The target was the head decoration protein from a Gammaproteobacteria bacterium.

Target sequence: MEIQMADNIDGPEITLYASGDLSSYQFHGITMDTSGYAKLADDADDPVEAPIGALQNKPSAAGQPAVVRISGVAKVMGGATVAPGIAVTIDGDGHFIAATANDWVWGVTLETMVSGSVTKILLGAGQGGAYTAPS

Starting minibinder sequence: GLSEEEAREIIYSNNFKLLQRIVSGEDPKYKGVDPEKVFKKQEQVFKILGLPKEKFEKMKEIIKSQ

Structure prediction before any mutation:
Amino acid sequence: MEIQMADNIDGPEITLYASGDLSSYQFHGITMDTSGYAKLADDADDPVEAPIGALQNKPSAAGQPAVVRISGVAKVMGGATVAPGIAVTIDGDGHFIAATANDWVWGVTLETMVSGSVTKILLGAGQGGAYTAPS
Amino acid sequence: GLSEEEAREIIYSNNFKLLQRIVSGEDPKYKGVDPEKVFKKQEQVFKILGLPKEKFEKMKEIIKSQ
Repeated sequence: MEIQMADNIDGPEITLYASGDLSSYQFHGITMDTSGYAKLADDADDPVEAPIGALQNKPSAAGQPAVVRISGVAKVMGGATVAPGIAVTIDGDGHFIAATANDWVWGVTLETMVSGSVTKILLGAGQGGAYTAPS
Repeated sequence: GLSEEEAREIIYSNNFKLLQRIVSGEDPKYKGVDPEKVFKKQEQVFKILGLPKEKFEKMKEIIKSQ
């Protein structure tokens, strides 16, 4: 239990190296590059871009720590008006919007999302095809 | 409102189905995507998130048996 606290293991957050300046993207959607560095998730049409989580800090250069919330209730930046209880995905700017059938689902809204505002969602990033219900 | 478990089921179910369609070439948006690149990224995601390798291997097996 003790070794699984919030830093980078089974906790709600992990720490990655930033791939570049992410200082403007607090609470935006984060994916990773091929080296595992955190990058803005700004192209929801990229099928090899997988949801990781939402950025919690403001790293200002490559190699700085990026703290990414990967599960649980998280603050995220809204990109549209979305009712509570709706599956959300990322848009071309790393904001959260209502998901369609062909979108990766990053989470589900817990309150009304408003464009340009920080909103709470239940985040489930990184579990795209991973879930198999334990018996 | 939705329970946490119901919300997680929405997330996981939709993403698993999307992954299946991408790998099988049946998704109209992602047709032509190389399945091995998709699996490689998913394996990297499992490692970063600390998810068990056996769950990744089982997921891959299920999808490829389509």

All structures and binding effects described here were predicted by computation, and none was measured.

In terms of binding, serine in place of the binder's Asn15, with methionine in place of Ile22, was predicted to be a large step backward from the starting design. Both sat on the first helix, where Asn15 had hydrogen-bonded to the backbone of the target's Val105 and Ile22 had rested against target Pro47 and Trp104. Serine may have been too short to reach that backbone, but the variant could not be placed reliably. The starting design remained the current lead.

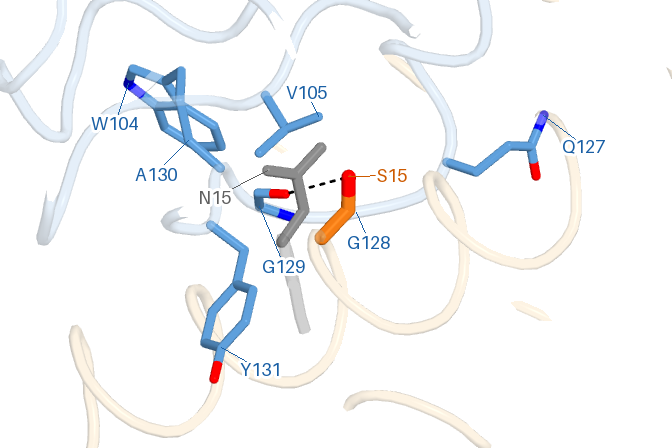
Serine in place of Asn15 near target Trp104 and Val105, with the old side chain gray, the new one orange and target residues blue. Throughout, dashed lines are the polar contacts of just the one model drawn; the discussion ignores those that don't recur across predictions.

With threonine in place of Tyr12 and asparagine in place of Gln44, the binder was expected to bind less tightly. Thr12 kept contact with the target's Tyr131 but lost Gln127. On the second helix, Asn44 only grazed target Met32 and lacked glutamine's hydrogen bonds to the backbone of target Asp33 and Thr34. Both side chains were shorter, so lost reach was a plausible cause.

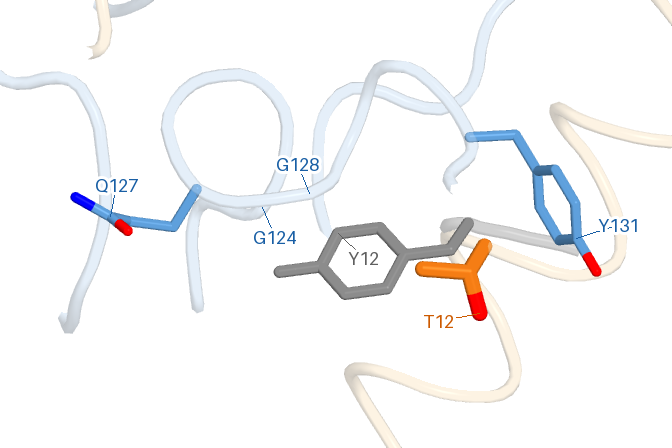
Threonine in place of Tyr12, with target Gln127 and Tyr131.

With histidine in place of Asn14 and glutamate in place of Gln42, the modelled binder appeared to bind the target more tightly. Asn14 had simply leaned on the target's Val105. Histidine, whose ring can both donate and accept hydrogen bonds, kept that contact, reached target Ala101 and bonded to the backbone of target Thr100 and Asp103. Binder position 42 stayed marginal, so histidine seemed the likelier contributor, though neither edit was tested alone. Meanwhile, the binder's Lys41 switched its backbone partner from target Met32 to Pro47, and binder Gln44 lost its bonds to the target backbone. This variant became the current lead.

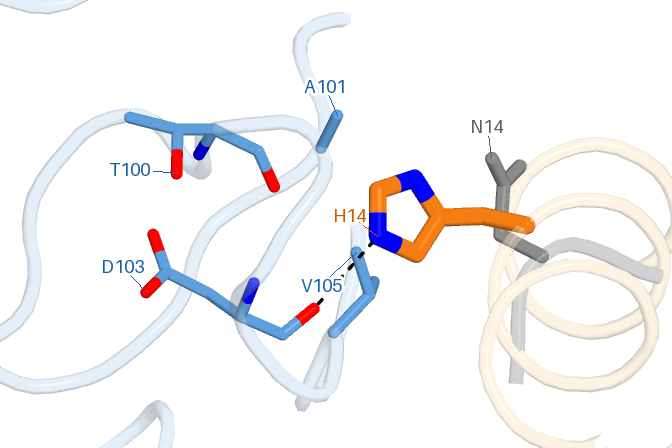
Histidine in place of Asn14, with target Thr100, Ala101, Asp103 and Val105.

When arginine was introduced in place of Lys29 and alanine in place of Leu49, what emerged was tighter predicted binding. In the binder's connecting loop, Arg29 preserved lysine's salt bridge to the target's Asp45 and its contact with Asn102. On the second helix, alanine gave up most of leucine's packing against target Ile70, Gly126 and Gln127, while binder Ile48 gained target Ile52 and binder Lys41 gained target Glu49. The smaller residue may have let the helix settle, but the contacts did not single out either edit. Both were carried forward into the current lead.

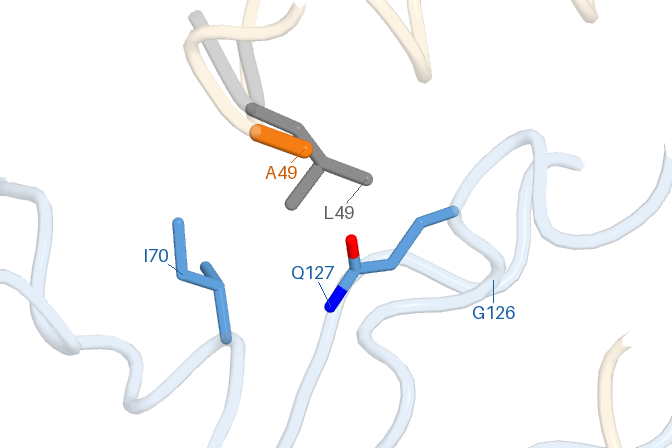
Alanine in place of Leu49, with target Ile70, Gly126 and Gln127.

For predicted binding, arginine in place of Ala7 with leucine in place of Asn15 was a major setback from the current lead. No dependable bound arrangement emerged. Ala7 had sat against the target's Val108, where arginine might have been too bulky, and leucine's side chain could not reproduce asparagine's hydrogen bond to target Val105.

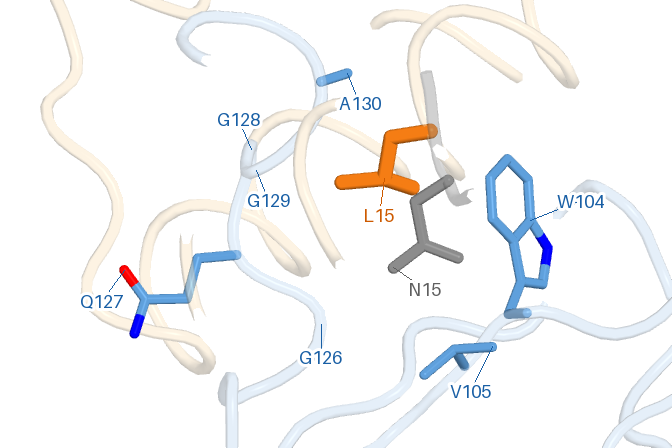
Leucine in place of Asn15, overlaid on the earlier design's pose, with target Trp104 and Val105.

With glutamate in place of Arg21 and valine in place of Ile22, the binder was expected to hold less tightly. Arg21 had hydrogen-bonded to the target's Asn102 and the backbone of Ala101, whereas glutamate found no lasting partner. The shorter valine only brushed target Pro47 and Trp104, and the binder's Tyr30 also lost that proline. This end of the first helix thus shed both polar and hydrophobic contact.

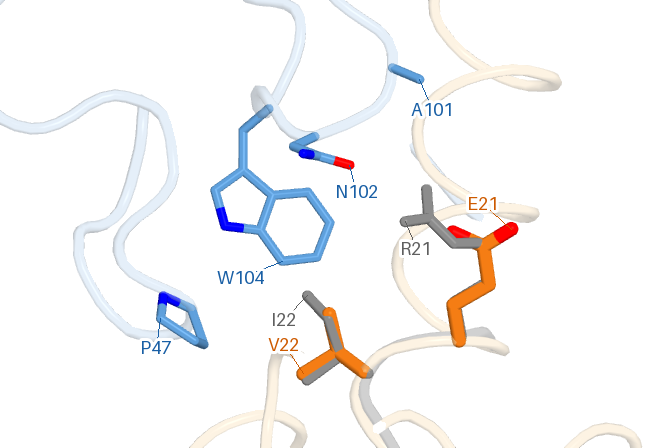
Glutamate in place of Arg21 and valine in place of Ile22, with target Pro47, Ala101, Asn102 and Trp104.

With tyrosine in place of Val45 and glutamine in place of Lys55, the binder appeared in the prediction to bind less tightly. Valine had fitted against the target's Ala50 and Gly126; tyrosine instead met Ala125 and Gln127 and hydrogen-bonded to the Ile70 backbone. On the binder's third helix, where lysine had been unengaged, Gln55 bonded to the backbone of target Gly129 and Ala130. However, binder Ile48 lost target Ile52 and Ile70, and binder Lys41 lost its bond to target Pro47. The large ring may have displaced the second helix, costing more than the new bonds returned.

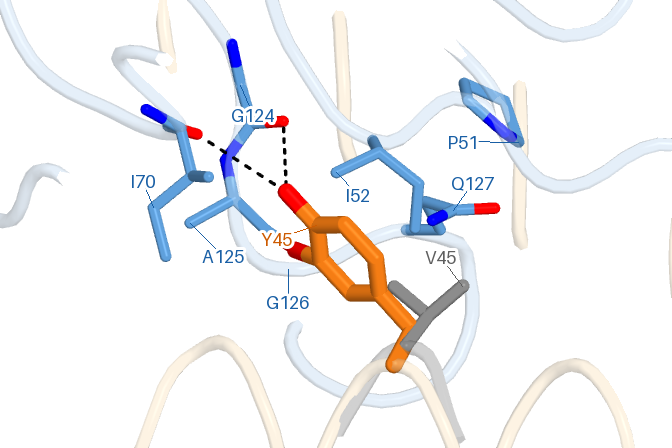
Tyrosine in place of Val45, with target Ile70, Ala125, Gly126 and Gln127.

Introducing tyrosine in place of Arg21 and glutamine in place of Leu51 gave much looser computed binding. Tyrosine scarcely reached the target's Asn102 and made none of arginine's hydrogen bonds, while binder position 51, in a loop, remained peripheral near target Gln127. The binder's Lys41 also lost target Pro47, Glu49 and Trp104, suggesting a disturbance well beyond the edited sites.

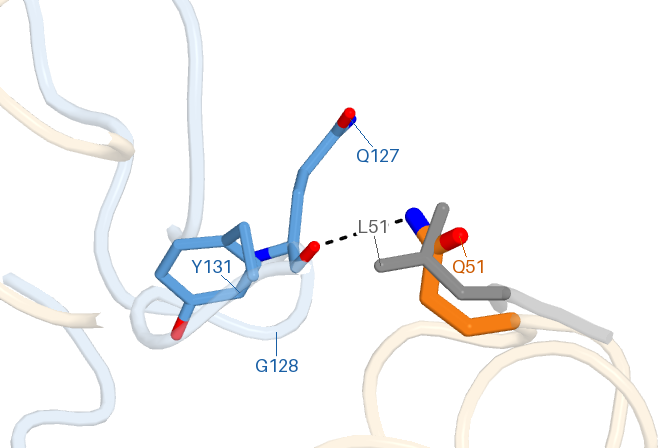
Glutamine in place of Leu51, with target Gln127 and Gly128.

In binding terms, leucine in place of Ala7 with glutamate in place of Phe46 was modelled as a long step backward. The complex was too uncertain to read new contacts from. Like arginine earlier, leucine may have crowded the target's Val108. Phe46 had hardly touched target Gly128, so any cost of putting a charge there might have fallen on the binder's own fold.

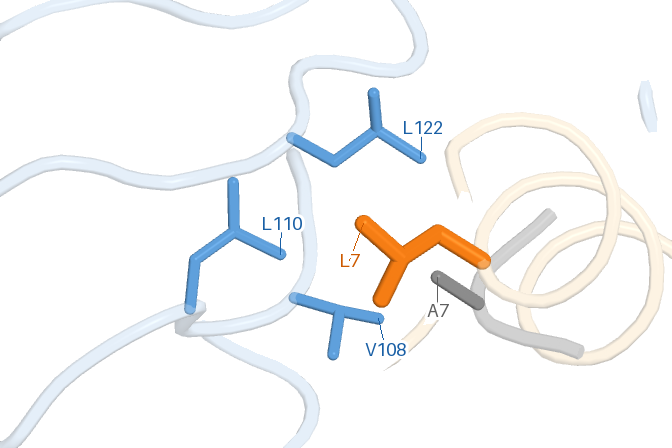
Leucine in place of Ala7, overlaid on the earlier design's pose, with target Val108, Leu110 and Leu122.

With isoleucine in place of Asn15 and tyrosine in place of Lys55, the binder was expected to bind far less tightly. It found no convincing position on the target. Since Lys55 had no stable target contact to lose, suspicion fell on the removal of asparagine's amide, which had suited the exposed backbone of the target's Val105.

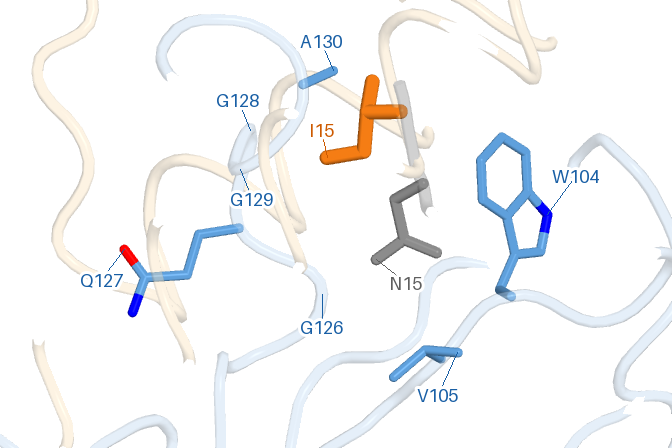
Isoleucine in place of Asn15, overlaid on the earlier design's pose, with target Trp104 and Val105.

With methionine in place of Ile22 and arginine in place of Glu42, the modelled binder appeared to bind much more weakly. The local contacts did not explain this: methionine still lay against the target's Pro47 and Trp104, and arginine gained packing with that tryptophan and a bond to the target's Gly128 backbone. The cost may have come elsewhere, as binder Lys41 lost target Pro47 and Trp104, and binder Ile48 lost target Ile70.

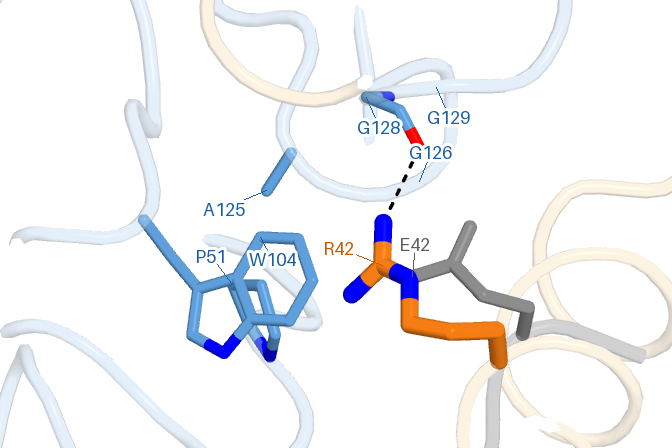
Arginine in place of Glu42, with target Trp104 and Gly128.

Putting glutamine in place of Val33 and proline in place of Glu42 led to far looser predicted binding. No trustworthy complex resulted. From the binder's loop, Val33 had offered a nonpolar surface to the target's Pro47, which glutamine would probably match poorly. Proline, lacking a backbone amide hydrogen, may also have distorted the second helix.

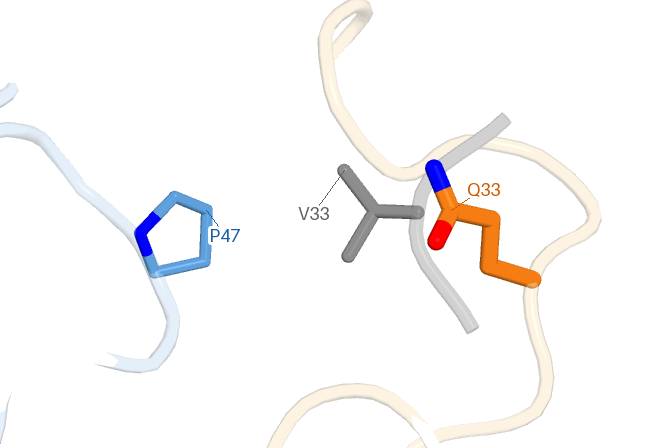
Glutamine in place of Val33, overlaid on the earlier design's pose, with target Pro47.

As for binding, glutamine in place of Asn15 with glutamate in place of Lys41 was a large predicted loss against the current lead. The binder's placement became uncertain. Lys41 had bonded to the backbone of the target's Pro47 and lain along Val48, Glu49, Ala50 and Trp104, so glutamate would probably have faced repulsion from an acidic loop. Glutamine kept asparagine's amide, but perhaps held it too far out for target Val105.

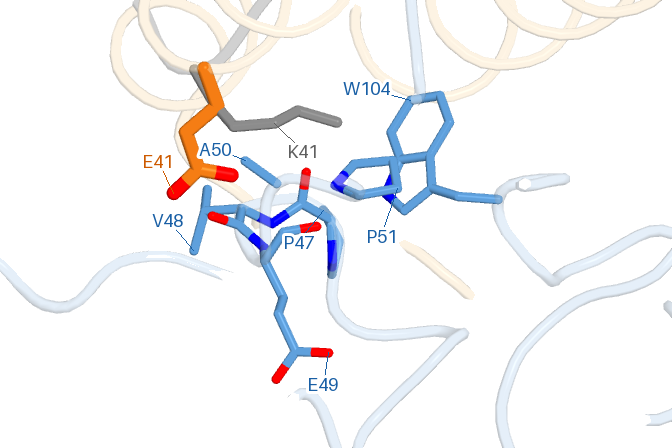
Glutamate in place of Lys41, overlaid on the earlier design's pose, with target Pro47, Val48, Glu49 and Trp104.

With phenylalanine in place of Leu19 and glutamine in place of Ile48, much weaker binding was expected. Leu19 had touched the target's Trp104, and Ile48 had nestled among target Ile14, Met32, Ile52 and Ile70. Without a reliable structure for the variant, crowding at the tryptophan and a polar amide in that hydrophobic patch both remained possible causes.

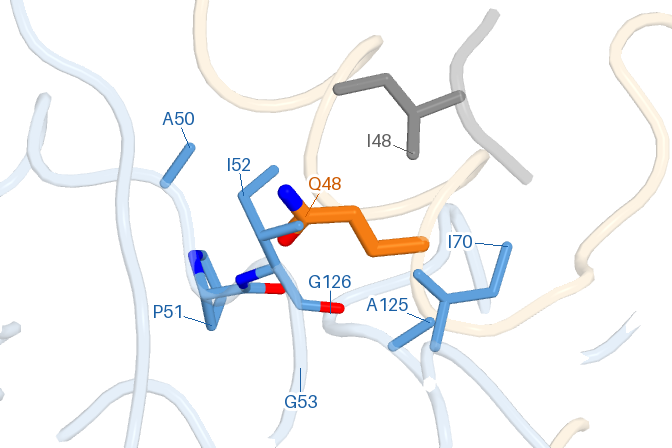
Glutamine in place of Ile48, overlaid on the earlier design's pose, with target Ile52 and Ile70.

With tyrosine in place of Ile22 and aspartate in place of Ile48, the binder appeared by computation to bind far less tightly. Again its position was unresolved. Burying a charge beside the target's Ile52 and Ile70 would probably have been costly, and tyrosine may not have fitted where isoleucine had met target Pro47 and Trp104.

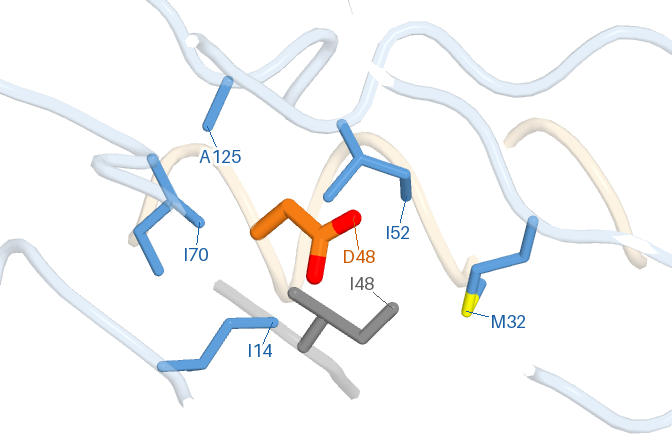
Aspartate in place of Ile48, overlaid on the earlier design's pose, with target Ile14, Met32, Ile52 and Ile70.

When threonine went in place of Tyr30 and tyrosine in place of Val45, the prediction was much looser binding. No well-defined complex formed in the model. Tyr45 had already featured in a milder loss, so removing the binder's Tyr30 ring from the target's Pro47 may have compounded a poor fit, although the earlier variant had also carried Gln55.

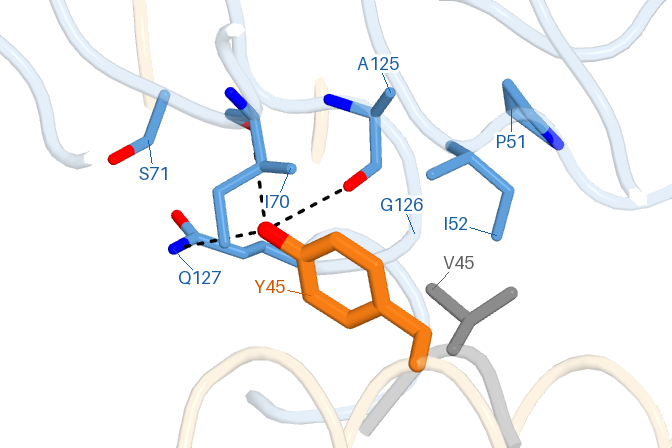
Tyrosine in place of Val45, with target Ile52, Ile70 and Gly126.

In terms of modelled binding, isoleucine in place of Tyr12 with glycine in place of Leu19 was a large step backward. The variant could not be positioned with any certainty. Tyr12 had only skimmed the target in the current lead, so glycine seemed the likelier cause: it removed the side chain that met the target's Trp104 and could have loosened the first helix.

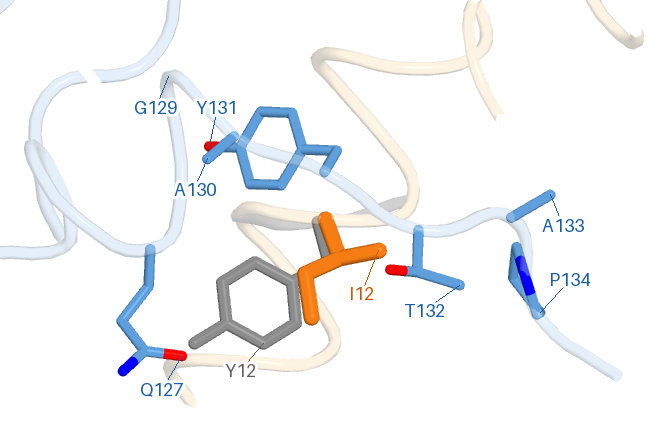
Isoleucine in place of Tyr12, with target Gln127, Gly129 and Thr132.

The best design overall carried histidine in place of Asn14, arginine in place of Lys29, glutamate in place of Gln42 and alanine in place of Leu49. It was predicted to bind far better than the starting design, with a confidently modelled interface.

Final sequence: GLSEEEAREIIYSHNFKLLQRIVSGEDPRYKGVDPEKVFKKEEQVFKIAGLPKEKFEKMKEIIKSQ

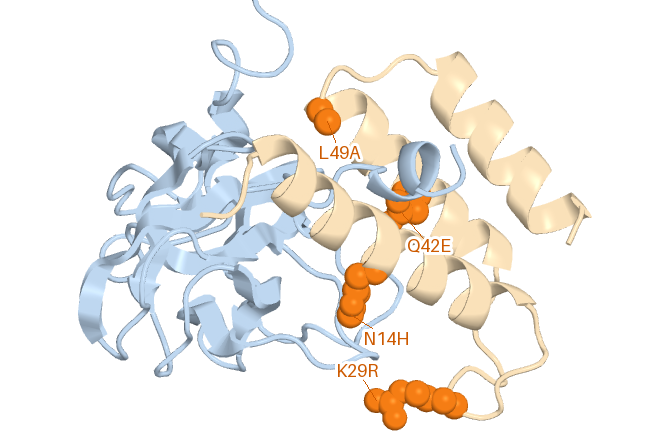
The whole final complex, with the target pale blue, the binder pale orange and side chains that differ from the start as orange spheres.

The predictions favored a first helix combining hydrophobic packing with hydrogen bonds to the target's backbone. A small Ala7, with Ile10 and Ile11, covered the target's Val108, while binder Leu18, Leu19 and Ile22 gathered around target Trp104. The binder's His14, Asn15 and Arg21 supplied polar groups to the target loop from Thr100 to Val105. In the binder's own loop, the favored design kept a positive residue at 29 for target Asp45, and Tyr30 and Val33 to cover target Pro47. Its second helix offered a long, positive Lys41 to the target's acidic loop, a compact Val45, and a hydrophobic Ile48 for the patch around target Ile52 and Ile70, with alanine sufficient at binder position 49.

The predictions disfavored variants that replaced the binder's Asn15, Leu19, Arg21 or Ile22, enlarged Ala7 or Val45, reversed the charge of Lys41, made position 48 polar, or put proline or glycine into the interface helices. Because the edits came in pairs, each of these single-position preferences remained an inference.